# Reshaping a nanobody against glycine cleavage system H protein

The site on glycine cleavage system H protein poses a mixed chemical problem: a phenylalanine and several valines lie among acidic side chains. A binder has to cover the nonpolar surface without stranding nearby charges away from water.

Target sequence: MQLPQELKYTKDHEWVRIEGQTAVVGITDFAQNELGDIVFVEIETKGERVPREEVFGTVEAVKTVSDLYMPLTGKVLEVNEELGKNPELVNTDPYGQGWMIKISIDDTAELKELLSADEYHDLVG

Starting nanobody: QLQLVESGGGLVQAGGSMRLSCAASRNSGRFVRGWHRQAPGKQRELVAKIHEESKYLADSVKGRFTISRDNTKNTVYLQMNSLKVEDTAVYYCAAHSRREREEYWGQGTQVTVSS

Predicted complex (target, then binder):
């Protein structure tokens, strides 16, 4: 299981890369493995402000559909358009080319609610 | 309220092609748009869906069908090539949003593939 130490994590298996006043979000290697082959990514929230822990999109695997939750309150600034052509990037490169959204960080106090890699490892391990 | 109207169905010989259209009554860009079909005595099955850049096609139609979208007309198309008798069904278009918990269906259009 790949689990980059520089990222932050949620209990719902999102990862977060903090980049100044913005963040990049995707799902963990653990989550993509549990879901299996990803066939469709649905994100309706581009340009909208979404509160922490509310749904920003869904991911569909062969057997199931799973909700994607905002790790931090913010505006959805960008959506990864490559996932329209190549949703399998979520499986093959979850922390790189499989990124899902870029968001603003509206409330820096929420950063304390994110899990470290070690804390997330304890949650799933 | 979103209304969906299918058109383009009918009778076609096996090996032929047909294009179905599904017009939405208003801006539908935030919805996942798709096509389902129901053959006699079968359950309705997903054929294809599209949302922004994301597309899905069922294994039974990959390589033969394509789905596309014209946002200026709020219309989604299903291009069906190399049609087989087993493609005979009523085809329904759909629009859904899981976030808003909304789901809309068209009335259906009959596609009949003759041998």
């Amino acid at each position: 299981m790949q689990l980059p130490q520089e990222l932050k994590y949620t209990k719902d298996h999102e990862w977060v890369r903090i980049e100044g006043q913005t963040a990049v979000v995707g799902i963990t290697d653990f989550a993509q493995n549990e879901l299996g082959d990803i066939v469709f990514v649905e994100i309706e929230t581009k340009g909208e402000r979404v509160p922490r822990e509310e749904v920003f999109g869904t991911v569909e695997a062969v057997k199931t559909v799973s909700d994607l939750y905002m790790p931090l309150t913010g505006k959805v600034l960008e959506v990864n358009e490559e996932l329209g052509k190549n949703p399998e990037l979520v499986n093959t490169d979850p922390y790189g080319q499989g990124w899902m959204i870029k968001i603003s960080i509206d409330d820096t106090a929420e950063l304390k609610e994110l899990l470290s890699a070690d804390e997330y490892h304890d949650l799933v391990g | 309220q979103l209304q969906l109207v299918e058109s383009g169905g009918g009778l076609v010989q096996a090996g032929g092609s047909m294009r179905l259209s599904c017009a939405a009554s208003r801006n539908s860009g935030r919805f996942v748009r798709g096509w389902h079909r129901q053959a006699p005595g079968k359950q309705r099955e997903l054929v294809a869906k599209i949302h922004e850049e994301s597309k899905y096609l069922a294994d039974s139609v990959k390589g033969r069908f394509t789905i596309s979208r014209d946002n200026t007309k709020n219309t989604v198309y299903l291009q069906m090539n190399s049609l087989k008798v087993e493609d005979t069904a009523v085809y329904y278009c759909a629009a859904h949003s899981r976030r808003e918990r909304e789901e809309y269906w068209g009335q259906g259009t009959q596609v009949t593939v003759s041998s």

All structures and binding effects described here come from computation, and none is an experimental observation. Residues are numbered sequentially along each chain. Every mutant is made from, and compared with, the best design so far, called the current lead.

## CDR2 and CDR3 along the target's strands

The first mutant is E53Q/S54F. Binder Glu53 only grazes the target, while Ser54 rests on target Phe40 and hydrogen-bonds to the Val41 backbone. The calculation strongly disfavors the pair and finds no reliable pose. A phenyl ring may be too bulky for the serine's place.

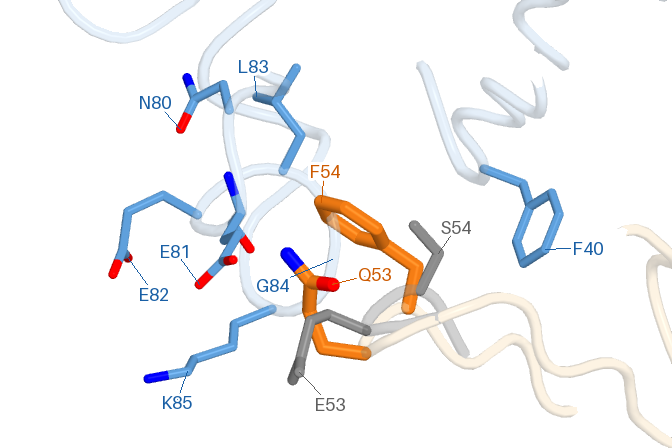
E53Q/S54F near target Phe40, Gly84 and Lys85, with old side chains gray, new ones orange and target residues blue. These views use one predicted model apiece and draw its polar contacts as dashes; the discussion ignores those that don't recur across predictions.

H51W/R99L replaces a histidine lying against target Phe40, Glu42, Ile43 and Glu44, and an arginine that touches target Thr45 and pairs with Glu48. This is expected to hurt badly. No convincing complex emerges, perhaps because tryptophan crowds the strand or a positive charge is lost.

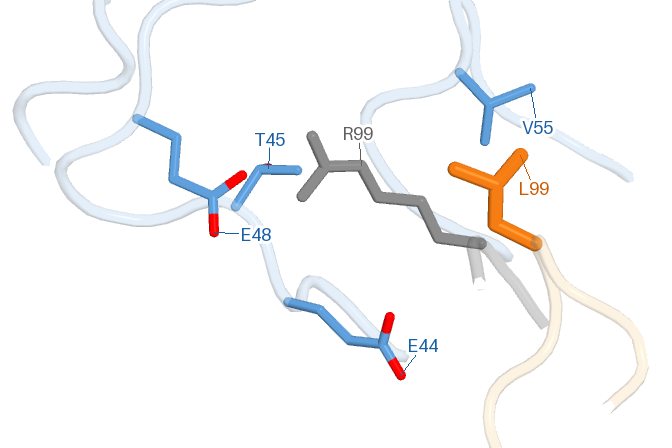
R99L beside target Glu44, Thr45 and Glu48.

In S28I/R98M, the serine has no stable contact, while the arginine touches target Thr58 and Val65 and forms a salt bridge with Asp67. The calculation favors this mutant, which becomes the current lead. The pose shifts, and Met98 lies across target Phe40, Glu42, Thr58, Val59 and Glu60. Binder Arg30 gains a salt bridge to target Glu44, and binder Lys49 a hydrogen bond to the target's Val62 backbone, while binder Val32 and His51 lose some packing. Flexible, nonpolar methionine plausibly suits this surface, although Ile28, still without a steady partner, could contribute indirectly.

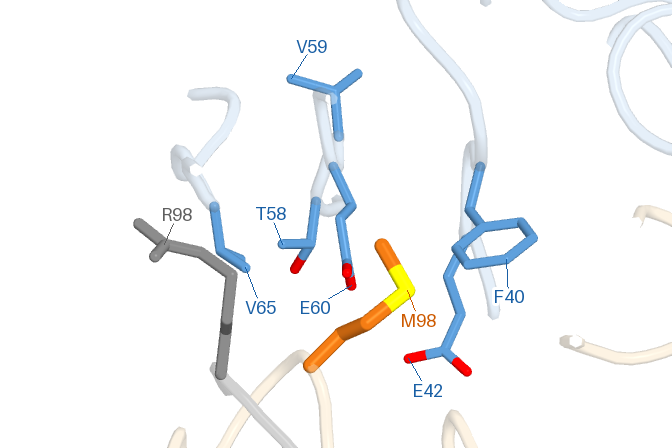
R98M among target Phe40, Glu42, Thr58 and Glu60.

## Around the acidic side chains and valines

R30Y/Y56L/H96Y alters all three binder loops. The arginine pairs with target Glu44, the tyrosine covers target Val39 and Val62, and the histidine hydrogen-bonds to target Glu60. The combination is heavily disfavored, leaving the pose uncertain. Disturbing the partners of two carboxylates at once may be too costly.

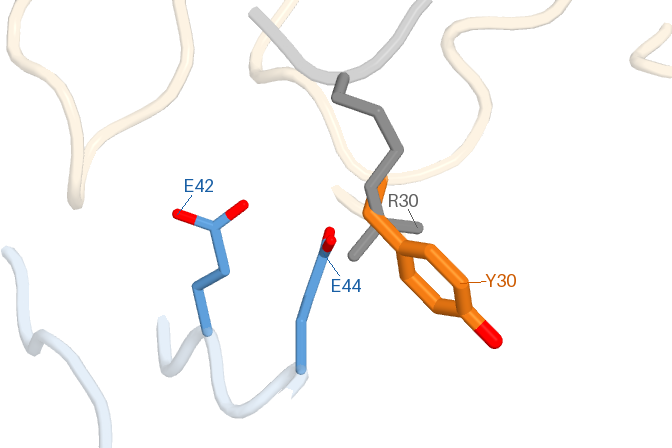
R30Y near target Glu42 and Glu44.

S54E/M98Q/R101V changes the newly placed methionine, a serine now bonded to the target's Gly84 backbone, and an arginine that holds target Val65 and Asp67. These swaps are expected to hurt greatly, and no dependable pose results. Adding an acid while removing a base probably suits this acidic site poorly.

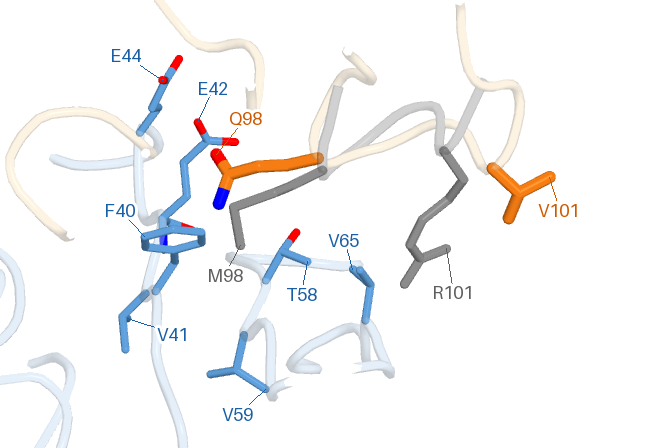
M98Q/R101V with target Phe40, Thr58 and Val65.

Next comes I50Q/Y56W/R101N. Binder Ile50 merely brushes target Phe40, whereas binder Tyr56 covers two valines and Arg101 supplies the salt bridge to target Asp67. The calculation strongly disfavors the mutant and cannot place it reliably. Asparagine lacks arginine's reach and charge, which may be part of the cause.

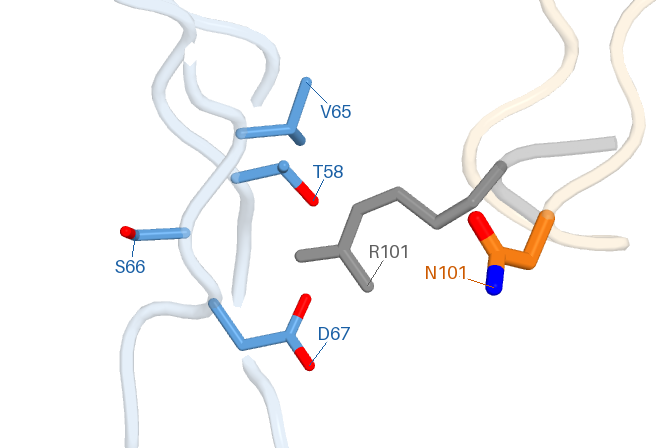
R101N beside target Val65, Ser66 and Asp67.

## CDR2 beside target Phe40, Glu60 and Gly84

I50T/S54R changes that lightly touching isoleucine and the serine lodged by target Phe40 and Gly84. It is sharply disfavored, with no trustworthy pose. Even on an acidic target, arginine needs room, and position 54 may offer little.

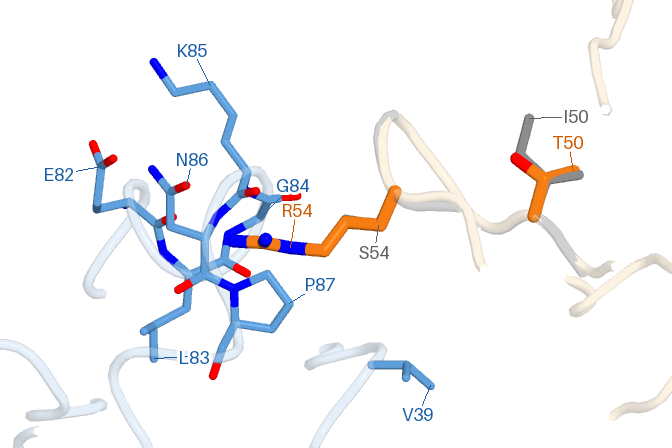
I50T/S54R near target Val39, Gly84 and Pro87.

S54A/H96R replaces two hydrogen-bonding side chains, the partners of target Gly84 and Glu60 respectively. The pair is expected to hurt. Ala54 still touches target Phe40 but loses the hydrogen bond, and Arg96 forms a salt bridge with target Glu60. That bridge may not repay the cost of fitting a longer side chain, though the two effects cannot be separated.

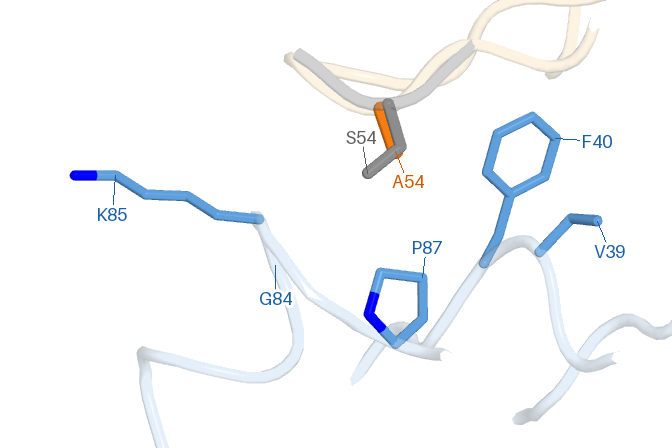
S54A among target Phe40, Gly84 and Pro87.

In H51F/E102D, the histidine lies against target Phe40 and Glu42 and hydrogen-bonds to the latter, while binder Glu102 has no lasting contact. This mutant is expected to help, and both swaps are carried forward. Phe51 keeps the packing without the hydrogen bond, and Asp102 remains unengaged. A less polar ring may be a better neighbor for target Phe40, but the contacts alone do not explain the gain.

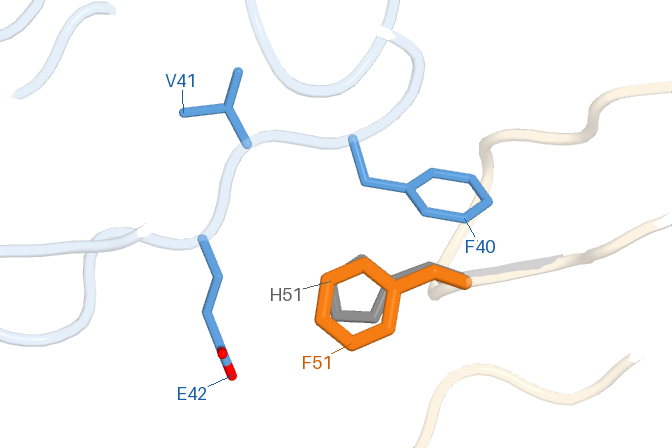
H51F against target Phe40, Val41 and Glu42.

K49D/R101T exchanges two basic residues. The lysine touches target Phe40, pairs with Glu60 and bonds to the Ala61 and Val62 backbones, while the arginine engages target Val65 and Asp67. The calculation disfavors this by a wide margin and settles on no clear pose. Two salt bridges are forfeited, and the new aspartate probably repels target Glu60.

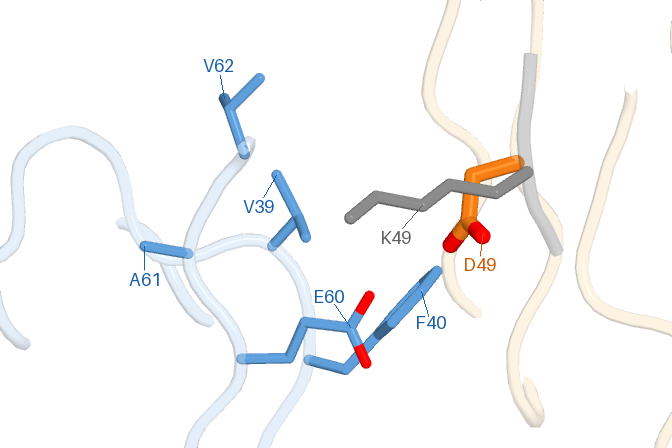
K49D near target Phe40, Glu60, Ala61 and Val62.

E52D/E53Q/S54A changes two glutamates without steady contacts, plus the serine bonded to target Gly84. Favored by the calculation, it becomes the current lead. Asp52 now touches target Gly84, Gln53 makes a backbone-to-backbone hydrogen bond with that glycine and leans on target Lys85, and Ala54 meets target Phe40 and Pro87.

With one less negative charge, the loop may settle more closely against this helical stretch. S54A has now appeared in both a disfavored and a favored mutant, a reminder that a combined result cannot be assigned to each swap.

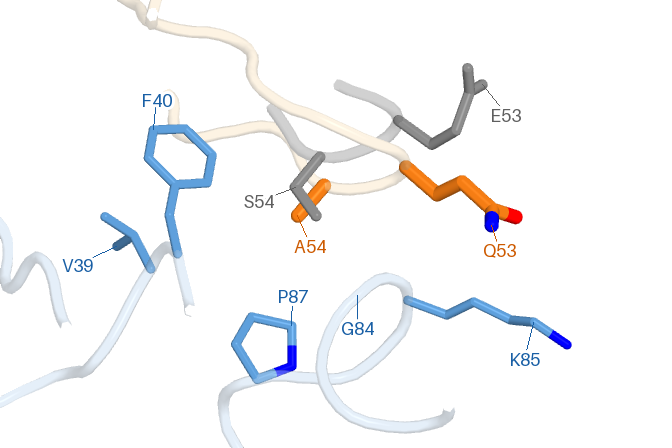
E53Q/S54A beside target Phe40, Gly84, Lys85 and Pro87.

## The strand face around target Thr58 and Glu60

K49I/R99L replaces the lysine paired with target Glu60 and an arginine that now only skims target Glu42 and Thr58. It is expected to hurt severely, and no credible pose is found. Hydrocarbon side chains presumably cannot make up for the lost charges and the lysine's hydrogen bond.

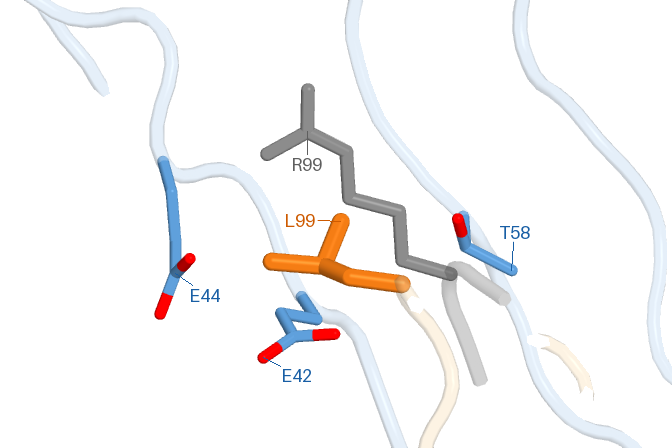
R99L near target Glu42, Glu44 and Thr58.

In R30Y/V32N/M98I, the arginine pairs with target Glu44, and both the valine and the methionine contact target Phe40. The calculation strongly disfavors the trio, leaving its placement unresolved. Likely costs include the missing salt bridge and poorer nonpolar cover for the ring.

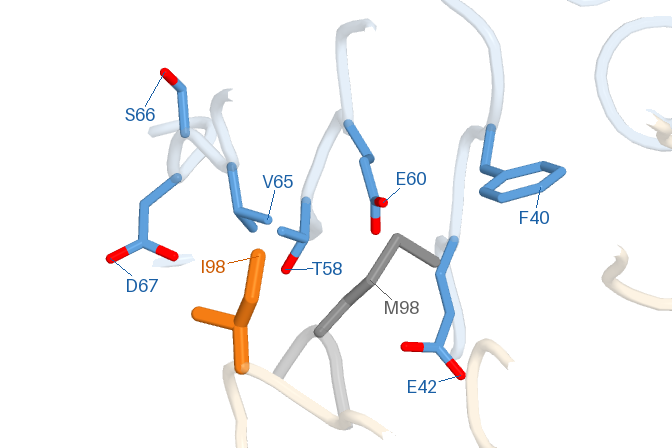
M98I among target Phe40, Glu42, Thr58 and Glu60.

Q53T/H96N/M98I alters the glutamine at target Gly84 and Lys85, the histidine bonded to target Glu60, and the methionine spanning the strands. This too is heavily disfavored, without a reliable pose. Isoleucine, branched near the backbone, may lack methionine's reach, although neither mutant containing it isolates that effect.

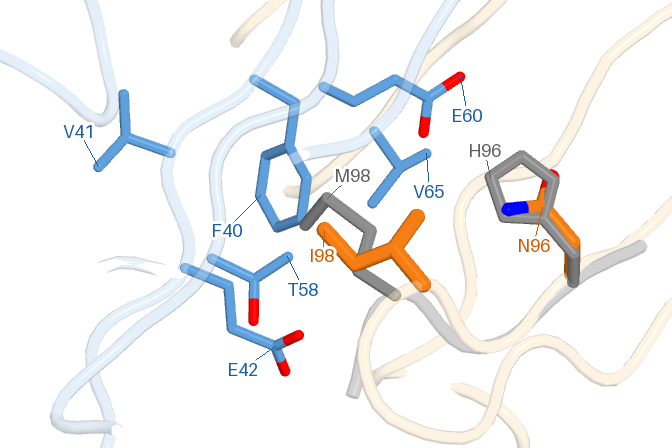
H96N/M98I with target Phe40, Thr58 and Glu60.

## From target Glu60 to the helical edge

Q53E/H96Y revisits the same glutamine and histidine, partners of target Gly84 and Glu60. The swaps are expected to hurt substantially. Yet Glu53 keeps the glutamine's contacts, and Tyr96 both bonds to and presses against target Glu60. Elsewhere, binder Arg101 loses its hydrogen bond to the target's Val65 backbone. The larger ring may displace CDR3, and the restored negative charge may add a penalty.

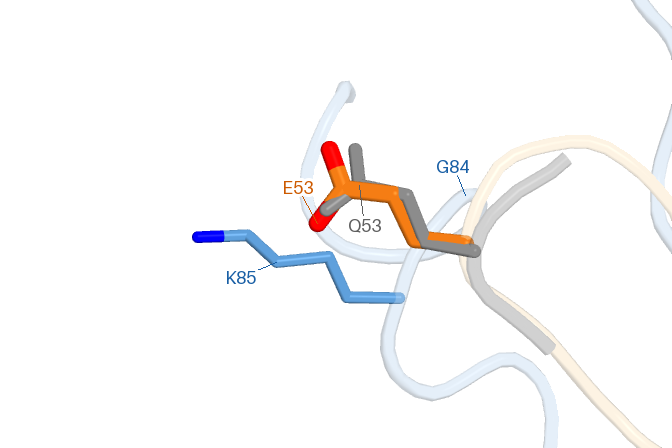
Q53E beside target Gly84 and Lys85.

K49I/A54Y/R101H replaces the salt-bridge partners of target Glu60 and Asp67, along with the alanine tucked against target Phe40 and Pro87. The calculation strongly disfavors it and yields no convincing complex. Lost charge pairing and crowding at position 54 are both plausible causes.

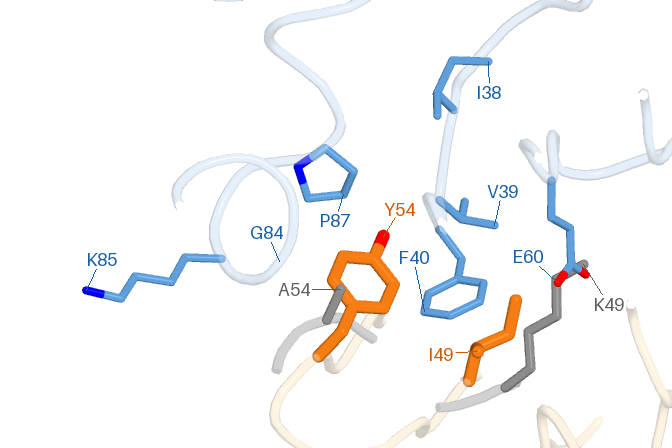
K49I/A54Y near target Phe40, Glu60 and Pro87.

K49H/I50H puts histidines in place of the lysine at target Glu60 and the isoleucine grazing target Phe40. This is expected to hurt greatly, and the pose is again uncertain. Shorter and mostly neutral, histidine probably cannot do the lysine's job.

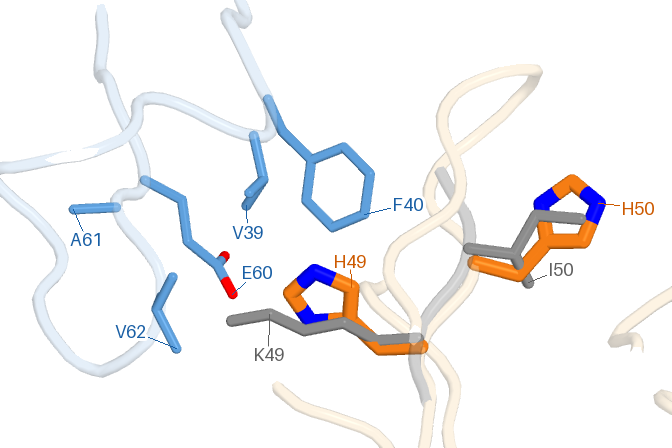
K49H/I50H with target Phe40, Glu60 and Val62.

I50F/Q53D changes that same isoleucine and the glutamine resting on target Lys85. The calculation disfavors the pair. Phe50 still hardly reaches target Phe40, Asp53 only brushes target Gly84 and Lys85, and binder Asp52 loses its packing. A short, charged side chain at 53 may loosen the loop, whose backbone hydrogen bond is also gone.

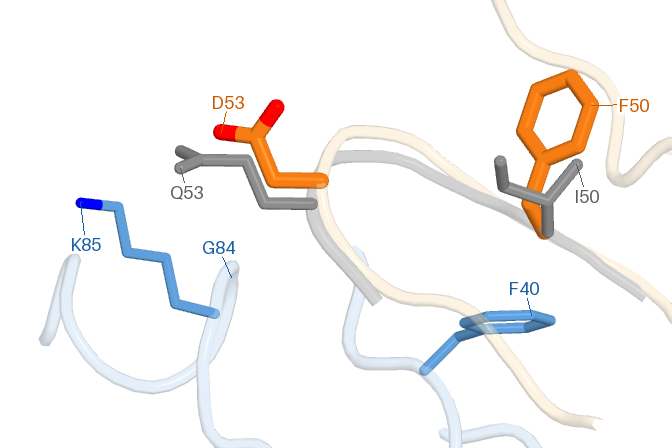
I50F/Q53D near target Phe40, Gly84 and Lys85.

## The whole interface

The best design carries S28I/H51F/E52D/E53Q/S54A/R98M/E102D. It is strongly favored over the starting nanobody, and its interface is predicted with confidence.

Final sequence: QLQLVESGGGLVQAGGSMRLSCAASRNIGRFVRGWHRQAPGKQRELVAKIFDQAKYLADSVKGRFTISRDNTKNTVYLQMNSLKVEDTAVYYCAAHSMRERDEYWGQGTQVTVSS

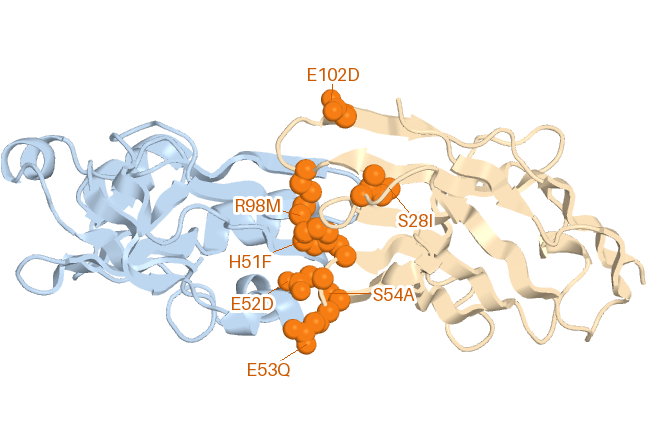
The final complex, with the target pale blue, the binder pale orange and side chains that differ from the start as orange spheres.

The predictions favor a nonpolar collar around target Phe40, built from binder Val32, an aromatic Phe51, a small Ala54 and a flexible Met98. Beside it, binder Tyr56 covers target Val39 and Val62, while binder Asp52 and a neutral Gln53 meet the helical edge.

They also favor partners for the surrounding acids: binder Arg30 for target Glu44, binder Lys49 and His96 for target Glu60, and binder Arg101 for target Asp67. Because the swaps came in groups, individual preferences remain inferences. On that evidence, keep the long basic side chains at 30, 49 and 101, and avoid bulk at 54, acids at 53, replacements for histidine at 96, and branched or polar residues at 98.